Side-chain substitutions in a minibinder against an ATP synthase subunit

The target was the ATP synthase F1 complex delta/epsilon subunit N-terminal domain-containing protein from Candidatus Beckwithbacteria.

Target sequence: MAEDKSKLHLIIVDPDKIIYEGDALRVFAPGKIAELALLPQHTPLYSELTAGTIKVEEVSGGNQEFKIDGGVAKIQNNELHILIGF

Starting binder sequence: DKEKIKKLKKEVAKDMMKEVEKMNGRDISKNEFLMILMKTLDRRGINMSKDKEFFNGFRPYFKEVYIKSKILAALKNQ

The two are predicted to dock like this:
Amino acid sequence: MAEDKSKLHLIIVDPDKIIYEGDALRVFAPGKIAELALLPQHTPLYSELTAGTIKVEEVSGGNQEFKIDGGVAKIQNNELHILIGF
Amino acid sequence: DKEKIKKLKKEVAKDMMKEVEKMNGRDISKNEFLMILMKTLDRRGINMSKDKEFFNGFRPYFKEVYIKSKILAALKNQ
Repeated sequence: MAEDKSKLHLIIVDPDKIIYEGDALRVFAPGKIAELALLPQHTPLYSELTAGTIKVEEVSGGNQEFKIDGGVAKIQNNELHILIGF
Repeated sequence: DKEKIKKLKKEVAKDMMKEVEKMNGRDISKNEFLMILMKTLDRRGINMSKDKEFFNGFRPYFKEVYIKSKILAALKNQ
């Protein structure tokens, strides 16, 4: 079997500390135009985020939500890195 | 070690200030500033999930750059 390509490794940082880190099946984030659906094997992307809610569908079966005032997201190589406001 | 990480934080802040200066006094939003940080980390190969020690105590360094960007914008608009 190939390396597990069915999940994202998500890390959310307030630039001074880690807010969340975990493996996710799918992440929704408030994009500039519309909500972004961020899935495994997504092509490389930088995106600006607006005020709204990051929604995380965890590999464990849980769900997490993070209310943000803005931020930026980078997705590449099944890693999703989010910097949020300060 | 702590001194190497402190030097790296200063270098990242310096890189970010160069990007701010390219804006020629334009007001930079918080999101634009975060994008500058994200791309600077990428250029330096700093990975949020692998280089966690970098982010401990980084706030003063990036806030200094952000404040300077606001001062530059205010001076241009006078």

All structures and binding outcomes here were computed, and none was measured in an experiment.

The first mutant carried the binder substitutions F55S and Y66F and was predicted to be harmful. Serine, in a loop, settled against target V13 and I18, while F66 still lay on target F86. Elsewhere, binder K30 lost its hydrogen bond to the F86 backbone and binder L37 left target P15. With contacts both gained and lost, the cause was unclear, and the starting sequence remained the working design.

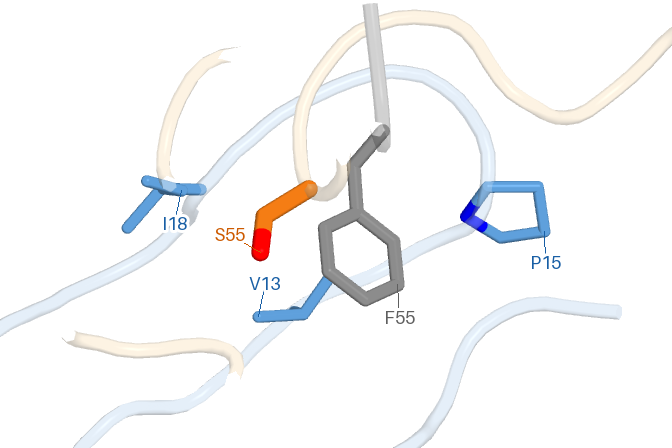
F55S beside target V13, P15 and I18, with the old side chain in gray, the new one in orange and target residues in blue. Only one of the repeated predictions is pictured each time, with dashes for its possible hydrogen bonds; the text goes by what most predictions agree on, which may be fewer bonds.

M48P with F62L was predicted to be advantageous. Proline kept the loop against target I11 and H81 but gave up V13 and L83, and leucine, in helix 3, covered target P15 and F86 as phenylalanine had. Binder F55 now rested on target V13 and formed a backbone hydrogen bond with target K17. Proline restricts the backbone and may have steadied this arrangement, although neither substitution was tested alone. Both entered the working design.

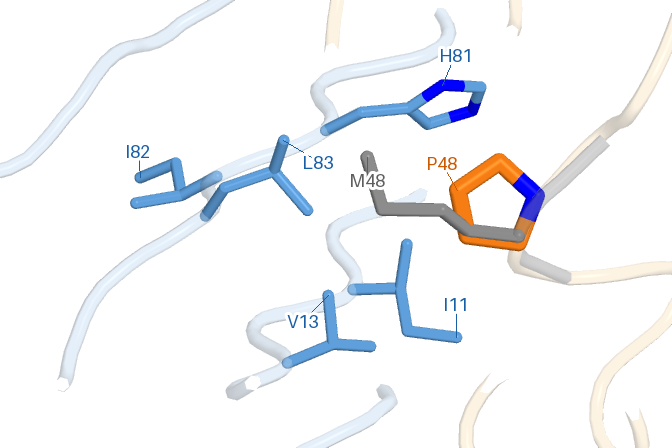
M48P near target I11, V13, H81 and L83.

Combining L34N, L62R and Y66G was predicted to be severely damaging. In helix 2, L34 had touched target V72, L83, I84 and F86, whereas asparagine reached only G71 and V72. Arginine lost target P15, glycine left target F86, and binder N31 lost its hydrogen bonds to the target backbone. Withdrawing so much hydrophobic surface from a nonpolar patch probably explained the loss.

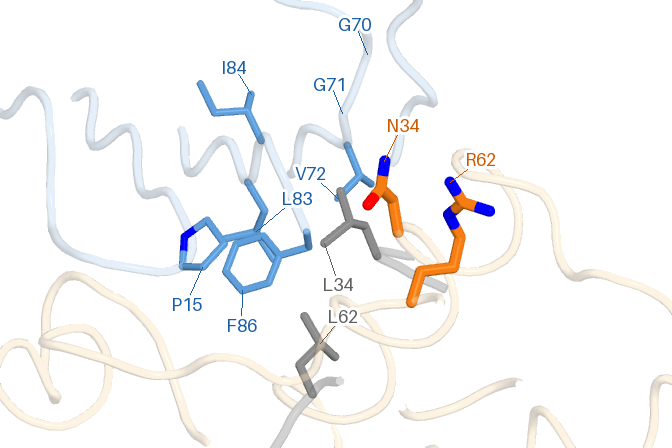
L34N and L62R with target P15, G71, V72, L83, I84 and F86.

The mutant L62Y, K63L and Y66V was predicted to be harmless but no improvement, so it was not kept. Tyrosine preserved the contacts with target P15 and F86. Valine lost hold of F86, but L63 leaned on that ring, which lysine had only grazed, and may have compensated.

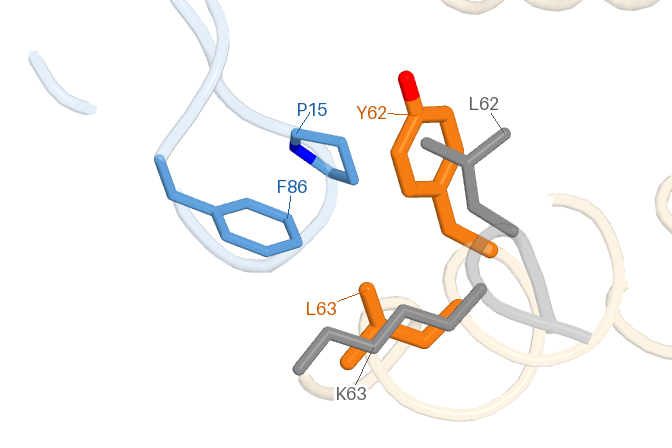
L62Y and L63 from K63L beside target P15 and F86.

Together, E3K, D51H and L62M were predicted to be tolerated, leaving the working design unchanged. Binder positions 3 and 51 made no lasting contact before or after. Methionine, flexible and nonpolar, met target P15 and F86 just as leucine had.

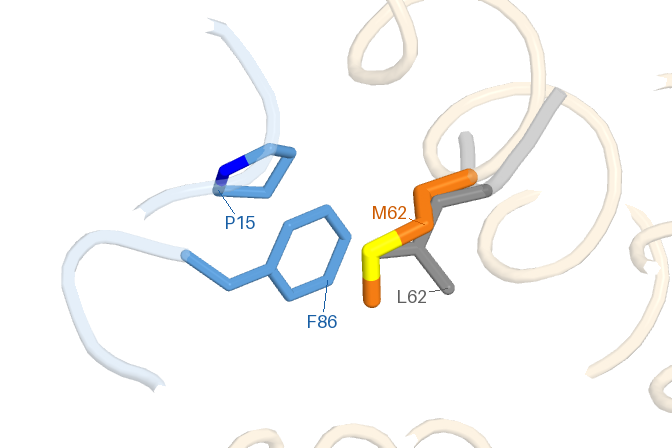
L62M against target P15 and F86.

A mutant with S49E, N56S and L62F was predicted to be harmful. Glutamate reached target H9 and I11, which serine had only brushed, but brought its negative charge close to target E21 and E79. Binder N47 also lost its hydrogen bond to E79. Positions 56 and 62 kept their contacts, making charge repulsion a plausible cause.

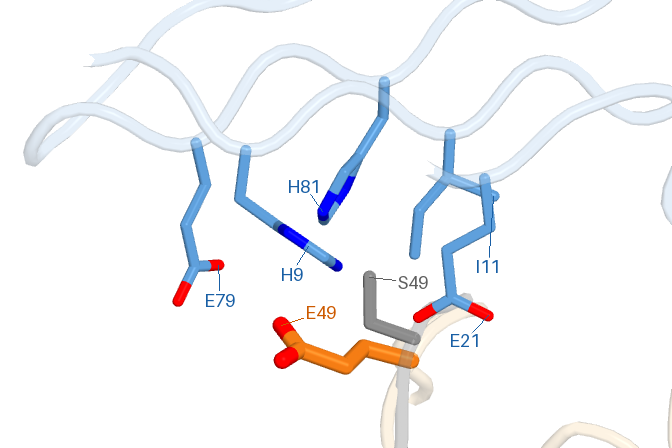
S49E among target H9, I11, E21, E79 and H81.

M38F, K52P and L62A were jointly predicted to be highly damaging. F38, in helix 2, touched the same target residues as methionine: Y46, V72, A73, K74, H81 and L83. Proline, however, removed the salt bridge between binder K52 and target E21, and alanine no longer reached target P15. These losses, or a poor fit of the rigid ring, could have been responsible.

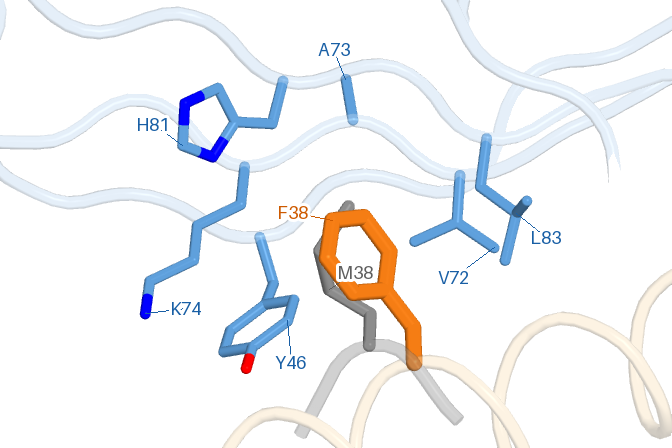
M38F with target Y46, V72, A73, K74, H81 and L83.

Pairing N31Y with M38L was predicted to be harmful. The amide of N31, in helix 2, had hydrogen-bonded to target E48 and the backbone of L49 and G71, whereas tyrosine merely rested on E48. L38 lost target H81, and binder L34 slipped off target L83 and I84. The missing hydrogen bonds may have let the helix shift.

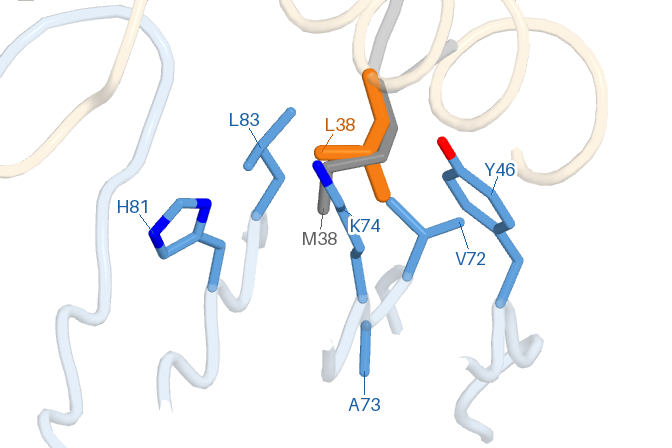
M38L with target Y46, V72, A73, K74, H81 and L83.

The next mutant, F33I, F55L and L62Y, was predicted to be damaging. Isoleucine lost the contact that F33 had made with target F86. L55 stayed on target V13 but lacked the backbone hydrogen bond to K17, and Y62 this time missed target P15. Since L62Y had been tolerated in other company, the harm may have come from several small losses adding up.

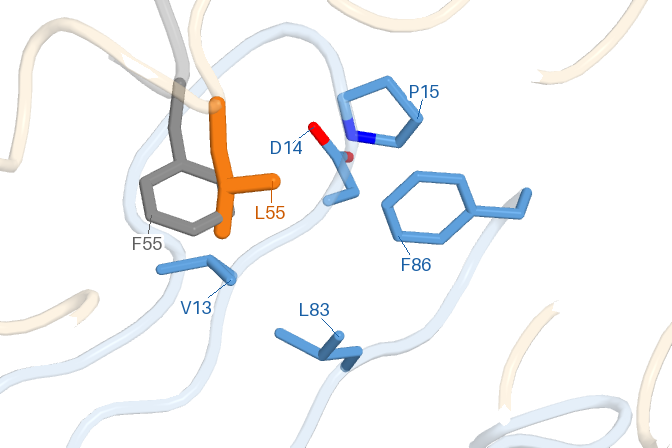
F55L near target V13, P15, L83 and F86.

E3K with K76A was predicted to be harmless, without gain, and was set aside. These binder positions, in helices 1 and 3, had no persistent contact with the target in either form, which probably explained why their charges mattered little.

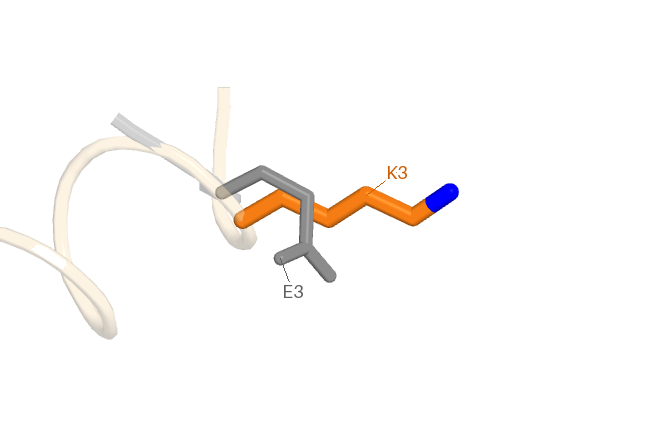
E3K, with no target residue near enough to be drawn.

The combination of F33M, N56S and K63E was predicted to be helpful. Methionine took over the contact with target F86, while positions 56 and 63 still only skimmed target D16 and F86, respectively. Binder R59 lost its salt bridge to target D14. The contacts did not explain the gain, and no single substitution could be credited. All three joined the working design.

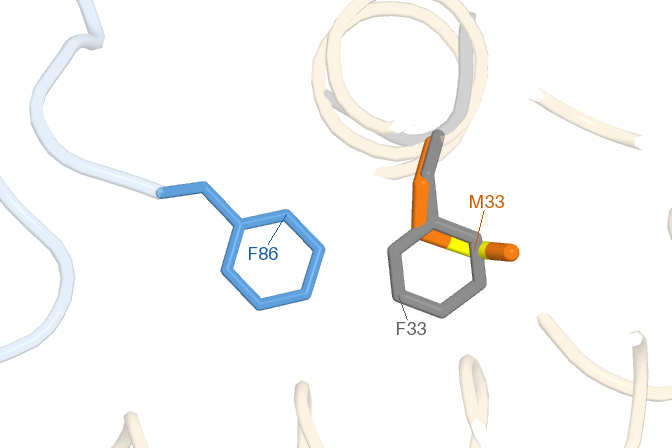
F33M beside target F86.

Against this new working design, L37T, F55V and E63D were predicted to be tolerated but brought no advantage and were dropped. Threonine touched target L83 as leucine had, and position 63 stayed at the margin. Valine lost target L83 and the backbone hydrogen bonds to D16 and K17, yet lay against V13 and K17. A smaller nonpolar residue could apparently serve here.

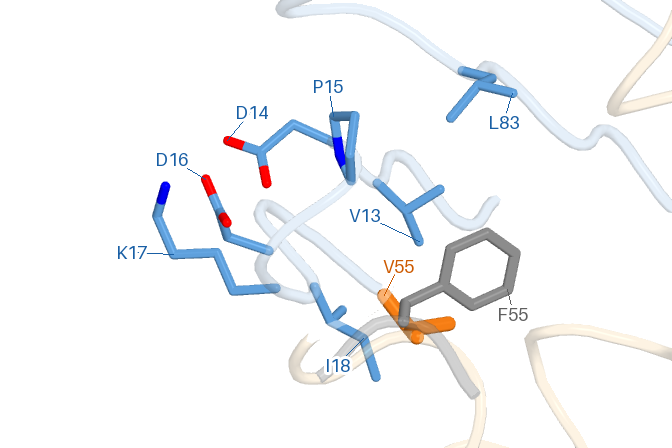
F55V near target V13, D16, K17 and L83.

Introducing M38V and L62Y was predicted to be harmful. The shorter valine kept target Y46, V72 and L83 but lost A73, K74 and H81. Tyrosine missed target P15, and binder K30 and M33 both came away from target F86, suggesting looser packing at several points.

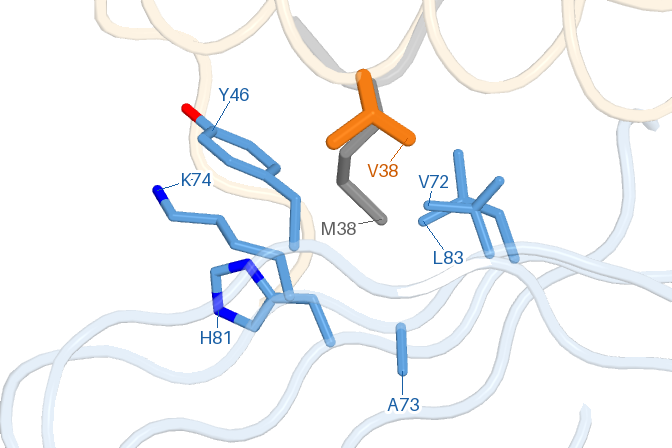
M38V with target Y46, V72, A73, K74, H81 and L83.

For K30Y with F55D, the effect was predicted to be very damaging. Tyrosine lay on target G85 instead of F86. Aspartate put a charge against nonpolar target V13 and I18, and lost L83 and the backbone hydrogen bonds. Binder M33, L34 and L62 all left target F86. Both the cost of burying a carboxylate and the uncovering of that ring probably contributed.

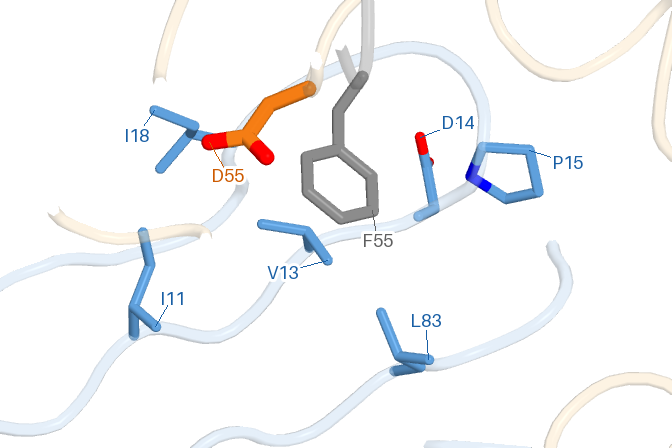
F55D among target I11, V13, P15, I18 and L83.

L34F, K39N and K52M together were predicted to be strongly harmful. Phenylalanine kept the contacts of leucine and added target P15 and G71, but extra contacts need not mean a better fit. N39 largely withdrew from target Y46, and methionine could not replace the salt bridge to target E21. Both mutants that removed K52 had now fared badly, which suggested a role for its charge without proving one.

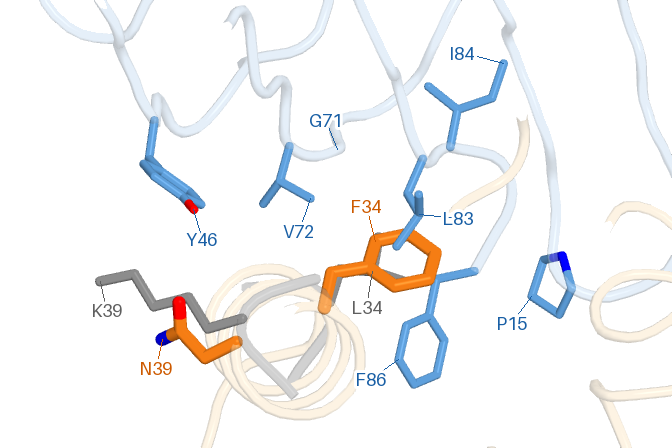
L34F and K39N with target P15, Y46, V72, L83, I84 and F86.

M38V with G57K was predicted to be tolerated, and the working design stood. Valine again lost target A73 and H81, but this time retained K74. Position 57 remained on the fringe of target P15 and D16, while binder R59 regained its salt bridge to target D14. Methionine 38 was therefore not indispensable, and the earlier harm may have depended on the accompanying L62Y.

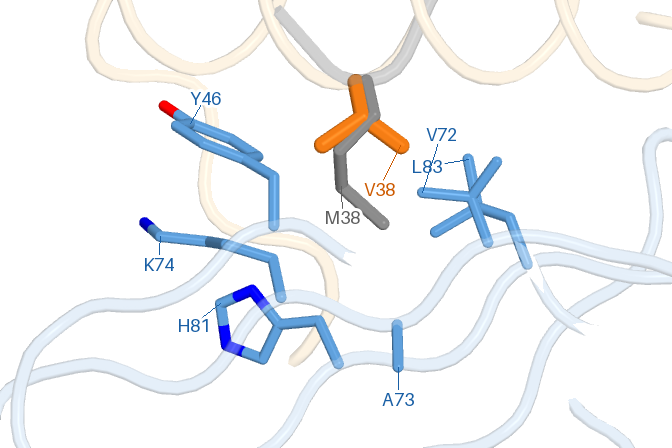
M38V, in the G57K mutant, with target Y46, V72, K74, H81 and L83.

The mutant L37F, K39Q and R59N was predicted to be damaging. F37 and Q39 kept their respective contacts with target L83 and Y46. At the start of helix 3, R59 had formed a salt bridge with target D16 and a hydrogen bond to the G85 backbone. The short, neutral asparagine lost both, which probably outweighed the new backbone hydrogen bonds nearby.

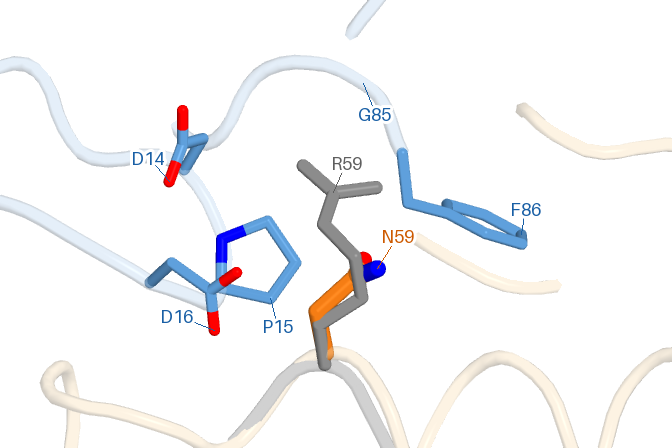
R59N near target D14, P15, D16, G85 and F86.

The best design overall carried F33M, M48P, N56S, F62L and K63E. It was predicted to bind far better than the starting design, with a confidently modelled interface.

Final binder sequence: DKEKIKKLKKEVAKDMMKEVEKMNGRDISKNEMLMILMKTLDRRGINPSKDKEFFSGFRPYLEEVYIKSKILAALKNQ

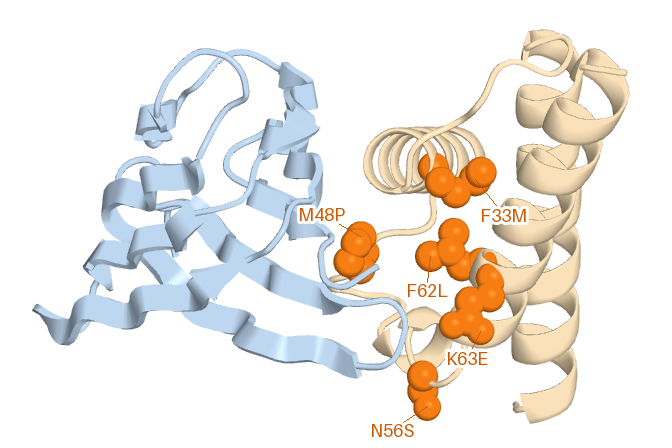
The final complex, with the target in pale blue, the binder in pale orange and side chains that differ from the start as orange spheres.

The predictions favored a binder that covered the target's hydrophobic strand surface with moderately sized nonpolar side chains, although every substitution was judged in combination. Leucine suited binder position 34, against target V72, L83, I84 and F86. Methionine gave broad coverage at 38, with valine tolerated in one setting. Methionine at 33 and leucine or methionine at 62 suited target F86. In the binder loop, the predictions favored proline at 48 and phenylalanine at 55, where valine was also accepted.

Around this core, the favored polar residues were binder N31, bonded to target E48 and the nearby backbone, and binder K52 and R59, paired with target E21 and D16. Binder D42 and N47, which bonded to target K74 and E79 respectively, were never varied. The predictions disfavored mutants with asparagine or phenylalanine at 34, serine or aspartate at 55, alanine or arginine at 62, or an acid at 49, as well as those that gave up N31, K52 or R59.